A binder for this site on a bacterial glutaredoxin must cover a chemically mixed surface. A glycine-rich stretch offers backbone but few side chains to grip, while nearby nonpolar groups lie among acidic and basic residues. The problem is to bury that surface without leaving its polar groups unpartnered.

Target sequence: MIELYLSEHCPYCVKVRNAMEEMQIPYVLRPVIVRSETPIALELKGRGGKAQVPYLVDPDRNVEMYESDDIIDYVRKHSDALLSE

Starting antibody Fv: VH: EVQLQESGPSLVKPSQTLSLTCSVTGDSARYMIWSWIRKFPGNKLEYMGYILVSKKTGYHPSLKSRISITRDTSKNQHYLQLSSVTTEDTATYYCANRNGVYWGEGTLVTVSA VL: DIVLTQSPATLSVTPGDSVSLSCRASQSIYTLLHWYQQKSHESPRLLIKYASTRLSGIPSRFSGSGSGTDFTLSINSVETEDFGMYFCQQRLGAIATFGGGTKLEIK

Predicted starting complex, target first:
Amino acid sequence: MIELYLSEHCPYCVKVRNAMEEMQIPYVLRPVIVRSETPIALELKGRGGKAQVPYLVDPDRNVEMYESDDIIDYVRKHSDALLSE
Amino acid sequence: EVQLQESGPSLVKPSQTLSLTCSVTGDSARYMIWSWIRKFPGNKLEYMGYILVSKKTGYHPSLKSRISITRDTSKNQHYLQLSSVTTEDTATYYCANRNGVYWGEGTLVTVSA
Amino acid sequence: DIVLTQSPATLSVTPGDSVSLSCRASQSIYTLLHWYQQKSHESPRLLIKYASTRLSGIPSRFSGSGSGTDFTLSINSVETEDFGMYFCQQRLGAIATFGGGTKLEIK
């Protein structure tokens, strides 16, 4: 199951959440308080280099990425595989 | 499957700029965060830096004045430049994706007068 | 700077022995630690991510444990193909530094 690092207030994260709802793809939410030193924010900084949202982790395919449009494009291209998990 | 291959000169003179190219193939390569790592004689690894899809970078503090990492999305390539090299920069240079799953074969660069 | 200290520097064993390799961080890195193997003339190979999660295709004789500052890579019943270098890497900082390495060699 994919994981999404998101912040509630981020418009780009809203775009990603709306796209996931439209595609009906389940995901694990990892909630981020940007500019904080919470464990999730520190983990995200280590993963991608910056504590920046949105961020995708697909552990089954060894893929991680920033950028809301790239995340949506990736998930759409892999929707059949992601739904069958 | 993502594949990486380093290329560039194997011999560089002191004070020159070391320039390497990493060529990438495979699905999902265009989304990836790319890293450069080097292994010194004596088997010590150093994480040199990374580049995001947005082209923002992060560099090891000891290299920050001399290093530049760039990428060309249309060619699926990313590049390392290290200026003002000394014999202490002799190492095997690897490109890898940031999560450490995919690595190039490595290329030995010798800095010698 | 986060410093990772690996010990021992060299570990000489006979195939079939079980061993533990240590990685100690200068500050807490939670579970944000990776383990790599590098054999002669090969690129590093990721074995364990986030202290304890073995990558697909890695033999079950490899396992990782620890959190905070103290981490261990265990190899249960070393095989001849396991000899080589082992590195830990911290994943807390944006610059994901490596430990100094442990050489696993045949006794």
């Amino acid at each position: 199951m994919i994981e999404l690092y998101l912040s509630e207030h981020c418009p780009y994260c809203v775009k990603v959440r709306n796209a996931m709802e439209e595609m009906q793809i389940p995901y694990v939410l990892r909630p981020v308080i940007v500019r904080s030193e919470t464990p999730i924010a520190l983990e995200l900084k280590g993963r991608g280099g910056k504590a920046q949202v949105p961020y995708l982790v697909d552990p089954d395919r060894n893929v991680e990425m920033y950028e809301s449009d790239d995340i949506i494009d990736y998930v759409r291209k892999h929707s059949d595989a992601l739904l069958s998990e | 499957e993502v594949q990486l291959q380093e290329s560039g000169p194997s011999l560089v003179k002191p004070s020159q700029t070391l320039s390497l190219t990493c060529s990438v193939t495979g699905d999902s390569a265009r989304y990836m965060i790319w890293s450069w790592i080097r292994k010194f004689p004596g088997n010590k690894l150093e994480y040199m830096g990374y580049i995001l899809v947005s082209k923002k970078t992060g560099y090891h503090p000891s290299l920050k004045s001399r290093i530049s990492i760039t990428r060309d999305t249309s060619k699926n390539q990313h590049y390392l430049q290290l200026s003002s090299v000394t014999t202490e920069d002799t190492a095997t240079y690897y490109c890898a994706n940031r999560n450490g799953v995919y690595w190039g074969e490595g290329t030995l660069v010798t800095v010698s007068a | 700077d986060i410093v990772l200290t690996q010990s021992p520097a060299t570990l000489s064993v006979t195939p079939g022995d079980s061993v533990s390799l240590s990685c100690r961080a200068s500050q807490s890195i939670y579970t944000l630690l990776h383990w790599y193997q590098q054999k002669s003339h090969e690129s590093p190979r990721l074995l364990i991510k986030y202290a304890s999660t073995r990558l697909s295709g890695i033999p079950s004789r490899f396992s990782g444990s620890g959190s905070g500052t103290d981490f261990t890579l265990s190899i249960n019943s070393v095989e001849t193909e396991d000899f080589g270098m082992y590195f830990c890497q911290q994943r807390l900082g944006a610059i994901a530094t490596f430990g100094g390495g442990t050489k696993l060699e045949i006794k």

Residues are numbered sequentially along each chain. All structures and effects on binding are computed estimates that no experiment has tested. Each mutant is built from, and compared with, the best design so far, called the working design.

Heavy-chain S28V+Y50Q+R98Q seems, by prediction, to hurt binding severely. In the starting design, Y50 hydrogen-bonds to the backbone of target G49, R98 to that of G46 and R47, and S28 only grazes the target. The mutant yields no reliable model of the complex. Disturbing both backbone partners may explain this, but no substitution is isolated, and the starting design stays.

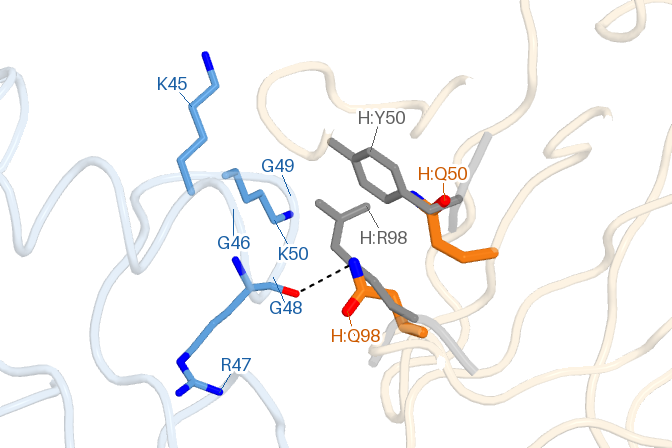
Heavy-chain R98Q and Y50Q beside target K45 through K50, with old side chains gray, new ones orange and target residues blue. Here and below, any dashes link polar atoms that lie close in one sampled model; the text follows the consensus of the predictions, so the two can differ.

The light-chain Y50W+L92W mutant gains predicted affinity. In CDR-L2, W50 gives up tyrosine's hydrogen bond to target R47 but lies against both G46 and R47. In CDR-L3, W92 trades leucine's contact with target L42 for packing and a backbone hydrogen bond at K45. Broad indole rings may suit this surface, although the whole pose also shifts, bringing heavy-chain Y31 against target V63 and H78. Both substitutions enter the working design.

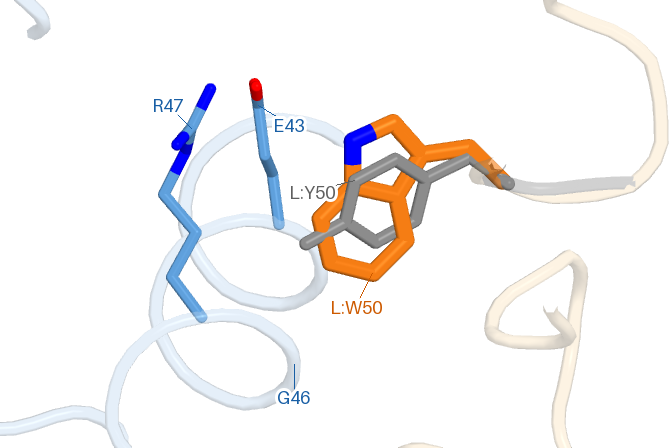
Light-chain Y50W near target E43, G46 and R47, with the old binder laid onto the new pose.

Heavy-chain S28W strengthens modeled binding. Serine in this CDR-H1 position scarcely reaches target R61 and V63, whereas tryptophan rests against both and extends to Y74 and H78. Heavy-chain Y31 also gains a hydrogen bond to H78. The large ring probably buries surface that serine left uncovered, and it is carried forward.

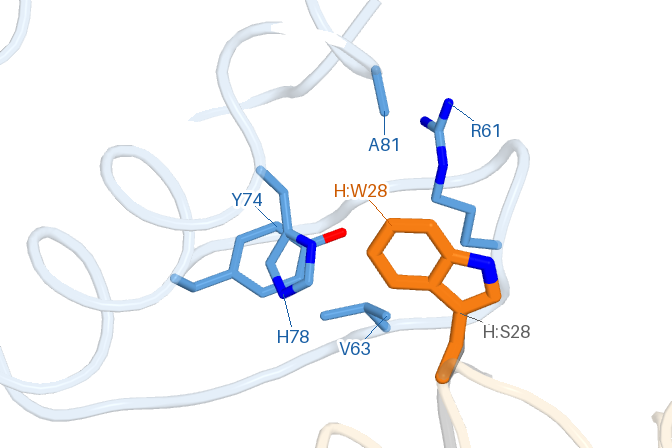
Heavy-chain S28W among target R61, V63, Y74, H78 and A81.

With heavy-chain I33E + light-chain Y30L, the binder's hold is expected to loosen greatly. I33 had lain against target E64, while Y30 touched L42 and hydrogen-bonded to E37. No dependable pose emerges. A carboxylate placed beside E64 could be repelled, though the loss of the tyrosine may contribute. The pair is discarded.

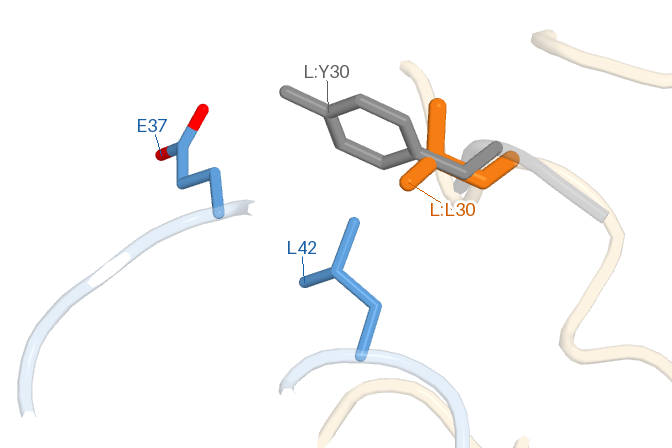
Light-chain Y30L near target E37 and L42.

Light-chain Y30F seems not to matter for predicted binding. Phenylalanine preserves the CDR-L1 contacts with target E37 and L42 but cannot hydrogen-bond to E37. That bond apparently adds little, perhaps because water serves the glutamate equally well. The working design retains Y30.

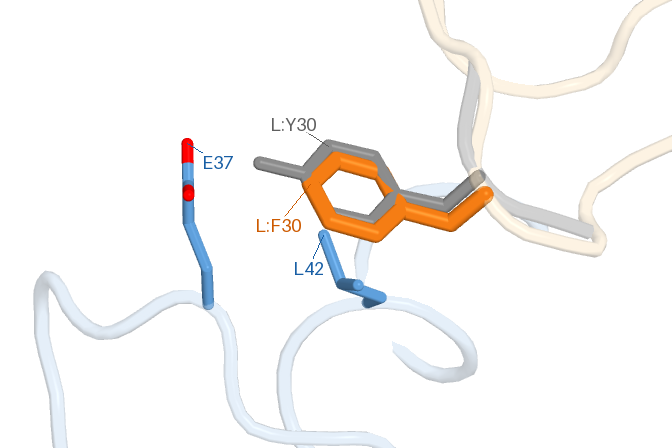
Light-chain Y30F beside target E37 and L42.

The heavy-chain M32F+S54N+Y102W mutant loses much of its computed affinity and is dropped. F32 adds target V63 to methionine's contact with N62, and N54 remains as peripheral as serine. W102 still touches N62 but loses tyrosine's hydrogen bond to it. Heavy-chain Y31, L52 and V53 also lose interactions with target E64, Y66 and M65, respectively, suggesting that added bulk displaces the neighboring loops.

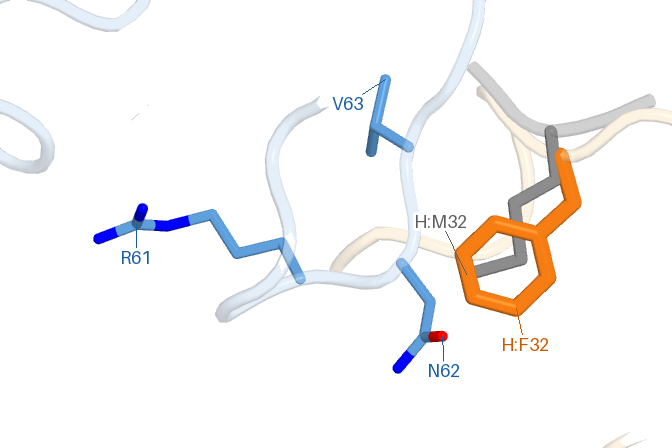
Heavy-chain M32F beside target R61, N62 and V63.

Heavy-chain Y31M+S54Y + light-chain W50N sharply weakens predicted binding. Y31 had nestled among target V63, M65, Y74 and H78, W50 had covered E43, G46 and R47, and S54 sat at the margin. The modeling settles on no trustworthy complex. Removing two well-seated aromatic rings is a plausible cause, although the bulk added at 54 cannot be excluded. Nothing is kept.

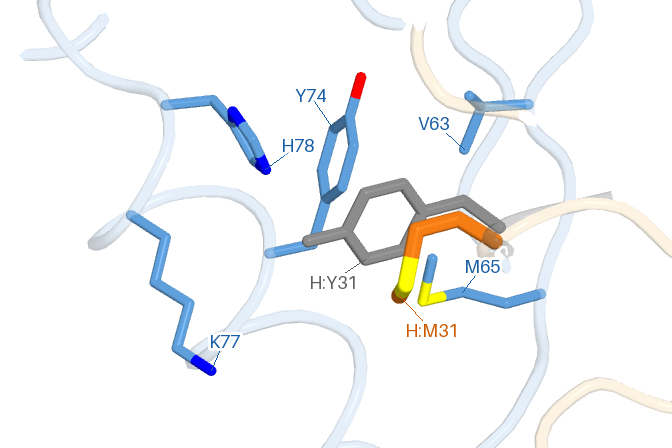
Heavy-chain Y31M near target V63, M65, Y74, K77 and H78, with the mutant laid onto the earlier design's pose.

Provided heavy-chain R98K is present, the modeled hold loosens. Arginine in CDR-H3 hydrogen-bonds to the backbone of target R47, while lysine here only skims G46 through G49. Since the charge is unchanged, the guanidinium's reach and multiple hydrogen-bond donors probably make it the more dependable partner. R98 stays.

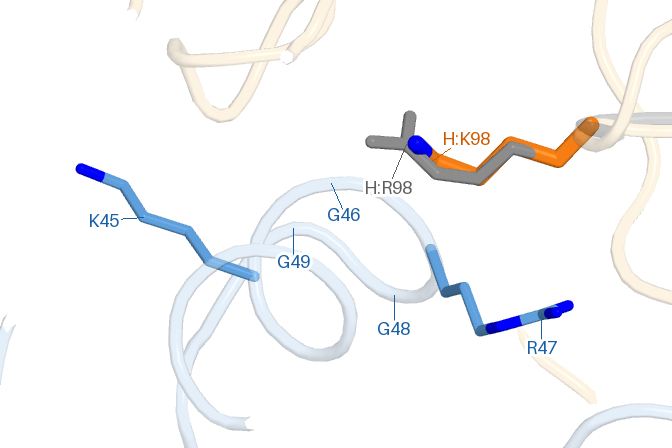
Heavy-chain R98K beside target K45 through G49.

Heavy-chain Y31H+I33Y appears to do great harm to predicted binding. H31 keeps most of tyrosine's contacts, including the hydrogen bond to target H78, but loses the backbone pairing with E64. Y33 leaves E64 for M65 and bonds to the backbone of Y66. Heavy-chain W28, L52 and V53 each lose a contact, so the new bond may come at the expense of overall fit. Neither substitution is adopted.

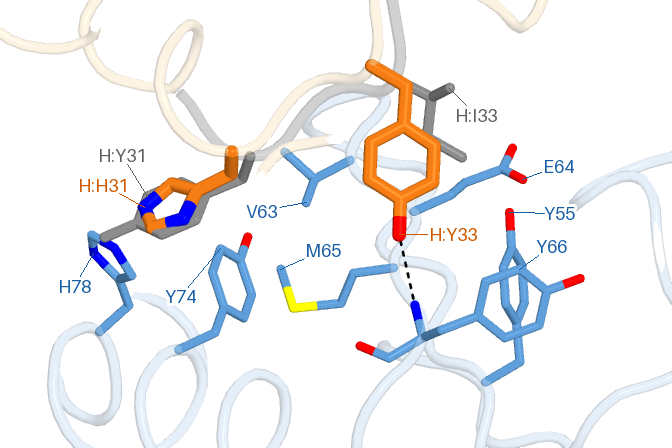
Heavy-chain Y31H and I33Y near target Y55, V63 through Y66, Y74 and H78.

The heavy-chain N99Y + light-chain Y30W mutant loses predicted affinity and is set aside. Y99 exchanges asparagine's hydrogen bond to target N62 for a bond and packing at R47. W30 keeps L42 but moves from E37 to P39. Losing the bond to N62 may be the cost, though the contacts do not settle this.

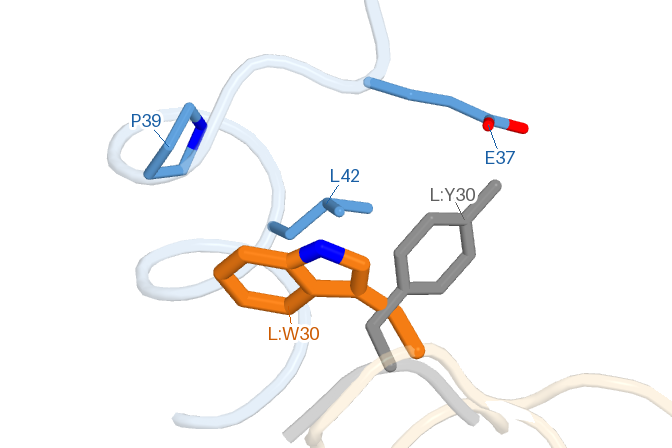
Light-chain Y30W near target E37, P39 and L42.

Light-chain Y30R leaves computed binding about as it is. Arginine still leans on target L42 and now hydrogen-bonds to the backbone of E37. Together with Y30F, this suggests that contact with L42 can come from either a ring or a long aliphatic stem. Y30 remains.

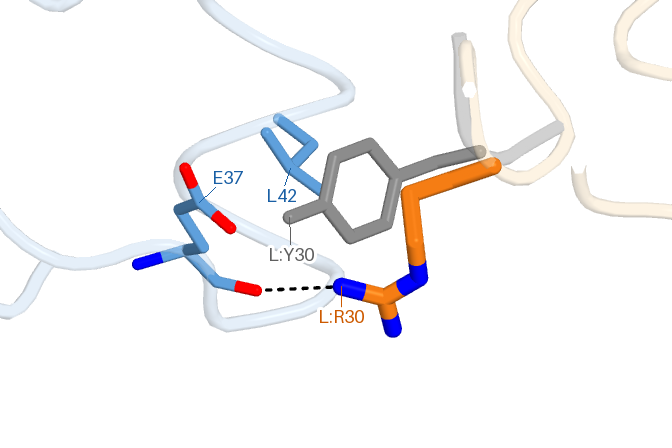
Light-chain Y30R beside target E37 and L42.

With heavy-chain R98K + light-chain L32V+R91M, the predicted hold slackens drastically. This time K98 does bond to the backbone of target G46 and R47. The shorter V32, however, falls away from target L42, and M91 touches G46 without arginine's backbone hydrogen bond. Light-chain W92 also loses its bond to K45. The light-chain changes probably compound the cost seen for R98K alone, and the set is dropped.

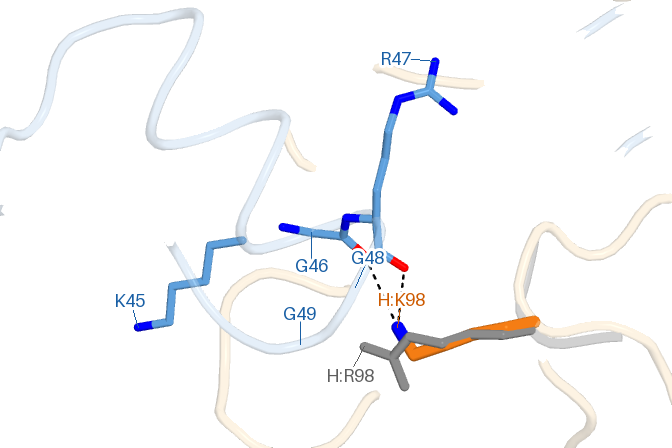
Heavy-chain R98K, from the combined mutant, near target K45 through G49.

Heavy-chain N99D + light-chain L32N seems very damaging to modeled binding. N99 had hydrogen-bonded to target N62, and L32 had rested on L42. No credible pose is found. Aspartate removes a donor and brings negative charge near target E64, while asparagine is a poor match for leucine. Either could be responsible, and neither is kept.

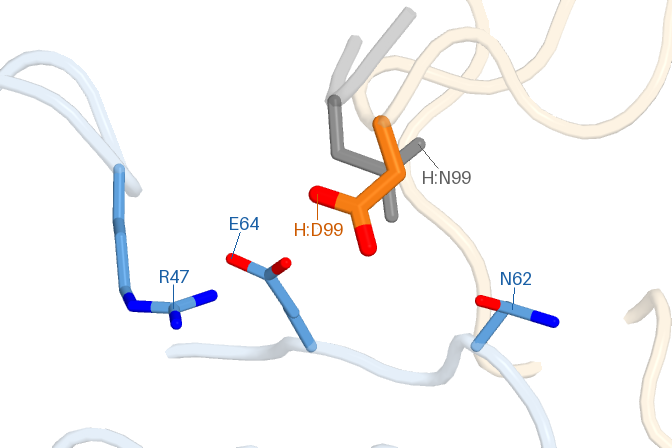
Heavy-chain N99D near target R47, N62 and E64.

The heavy-chain W28L+K56H mutant gives up predicted affinity. L28 retains target V63 and Y74 but not R61 or H78. In CDR-H2, H56 touches target K50 and forfeits lysine's salt bridge to E67. Heavy-chain Y31 moves toward target D70 and D73, losing its hydrogen bonds to E64 and H78. Reduced coverage and the missing ion pair may both matter, and the working design is unchanged.

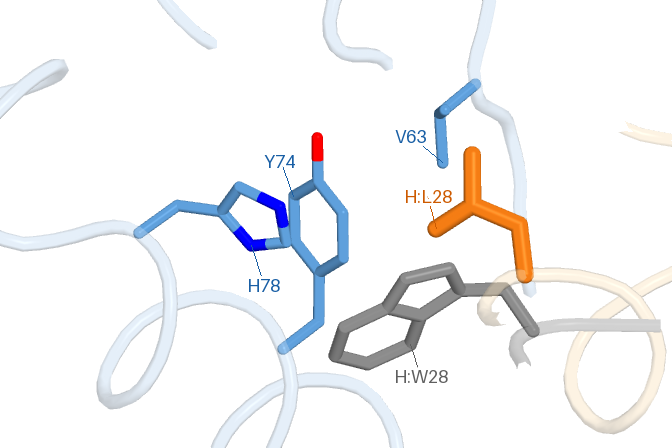
Heavy-chain W28L near target V63, Y74 and H78, with the old binder laid onto the new pose.

Light-chain W92L+G93S+A96F strengthens predicted binding. Within CDR-L3, the restored L92 keeps target L42 but releases K45. Positions 93 and 96 previously made no lasting contact; now S93 brushes target G46 and F96 lies against it, although light-chain R91 loses its hydrogen bond there. A flat ring can approach glycine closely, which may explain the gain, but F96 is not tested alone. All three join the working design.

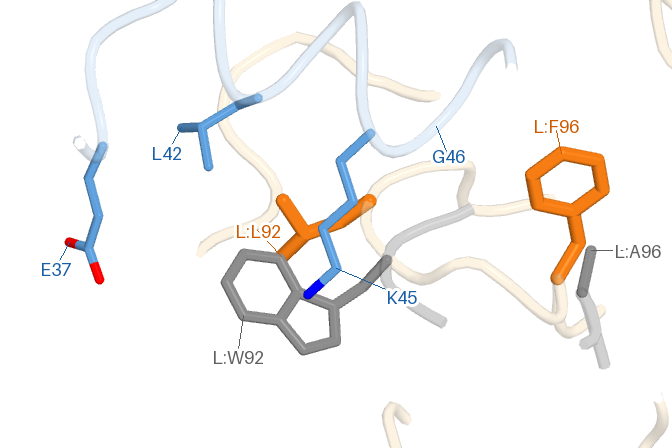
Light-chain W92L and A96F near target E37, L42, K45 and G46.

Given heavy-chain R98E + light-chain S93F+A94Y, the hold is expected to weaken profoundly. R98 had bonded to the backbone of target G46 and R47, with S93 near G46 and A94 against G49. The complex cannot be modeled with confidence. Glutamate cannot donate hydrogen bonds to carbonyls, and two added rings may crowd the glycines. The mutant is discarded.

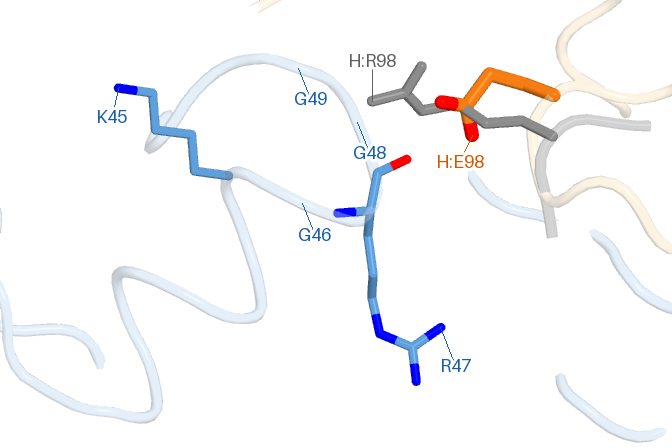
Heavy-chain R98E beside target K45 through G49.

The best design overall carries heavy-chain S28W and light-chain Y50W+G93S+A96F. It is predicted to bind far better than the start, with a confidently modeled interface.

Final Fv: VH: EVQLQESGPSLVKPSQTLSLTCSVTGDWARYMIWSWIRKFPGNKLEYMGYILVSKKTGYHPSLKSRISITRDTSKNQHYLQLSSVTTEDTATYYCANRNGVYWGEGTLVTVSA VL: DIVLTQSPATLSVTPGDSVSLSCRASQSIYTLLHWYQQKSHESPRLLIKWASTRLSGIPSRFSGSGSGTDFTLSINSVETEDFGMYFCQQRLSAIFTFGGGTKLEIK

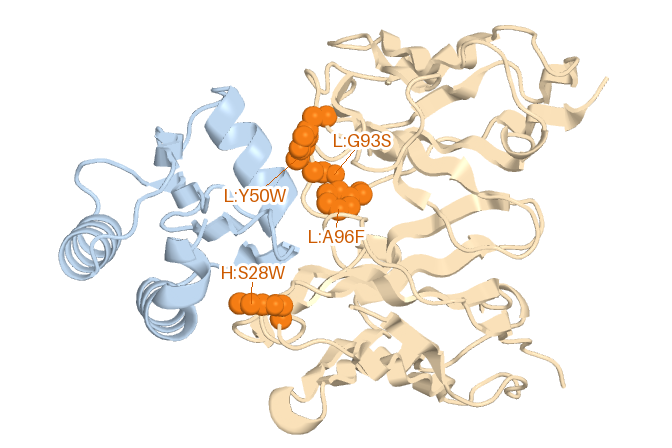
The final complex, with the target pale blue, the binder pale orange and side chains that differ from the start as orange spheres.

The predictions favor aromatic coverage of two target regions. Heavy-chain W28 and Y31 cover the patch around V63, Y74 and H78, while light-chain W50 and F96 lie against E43, G46 and R47. Among these, only W28 has its benefit isolated. The favored polar partners are heavy-chain R98 for the backbone of target G46 and R47, N99 and Y102 for N62, and K56 for E67. Target L42 is met by leucines at light-chain 32 and 92 and by position 30, which tolerates tyrosine, phenylalanine or arginine.

The models disfavor replacing heavy-chain R98, even with lysine. On the less certain evidence of combined substitutions, they also disfavor acids near target E64, smaller residues at heavy-chain 28 and 31 or light-chain 32, and extra bulk at heavy-chain 32 and 33.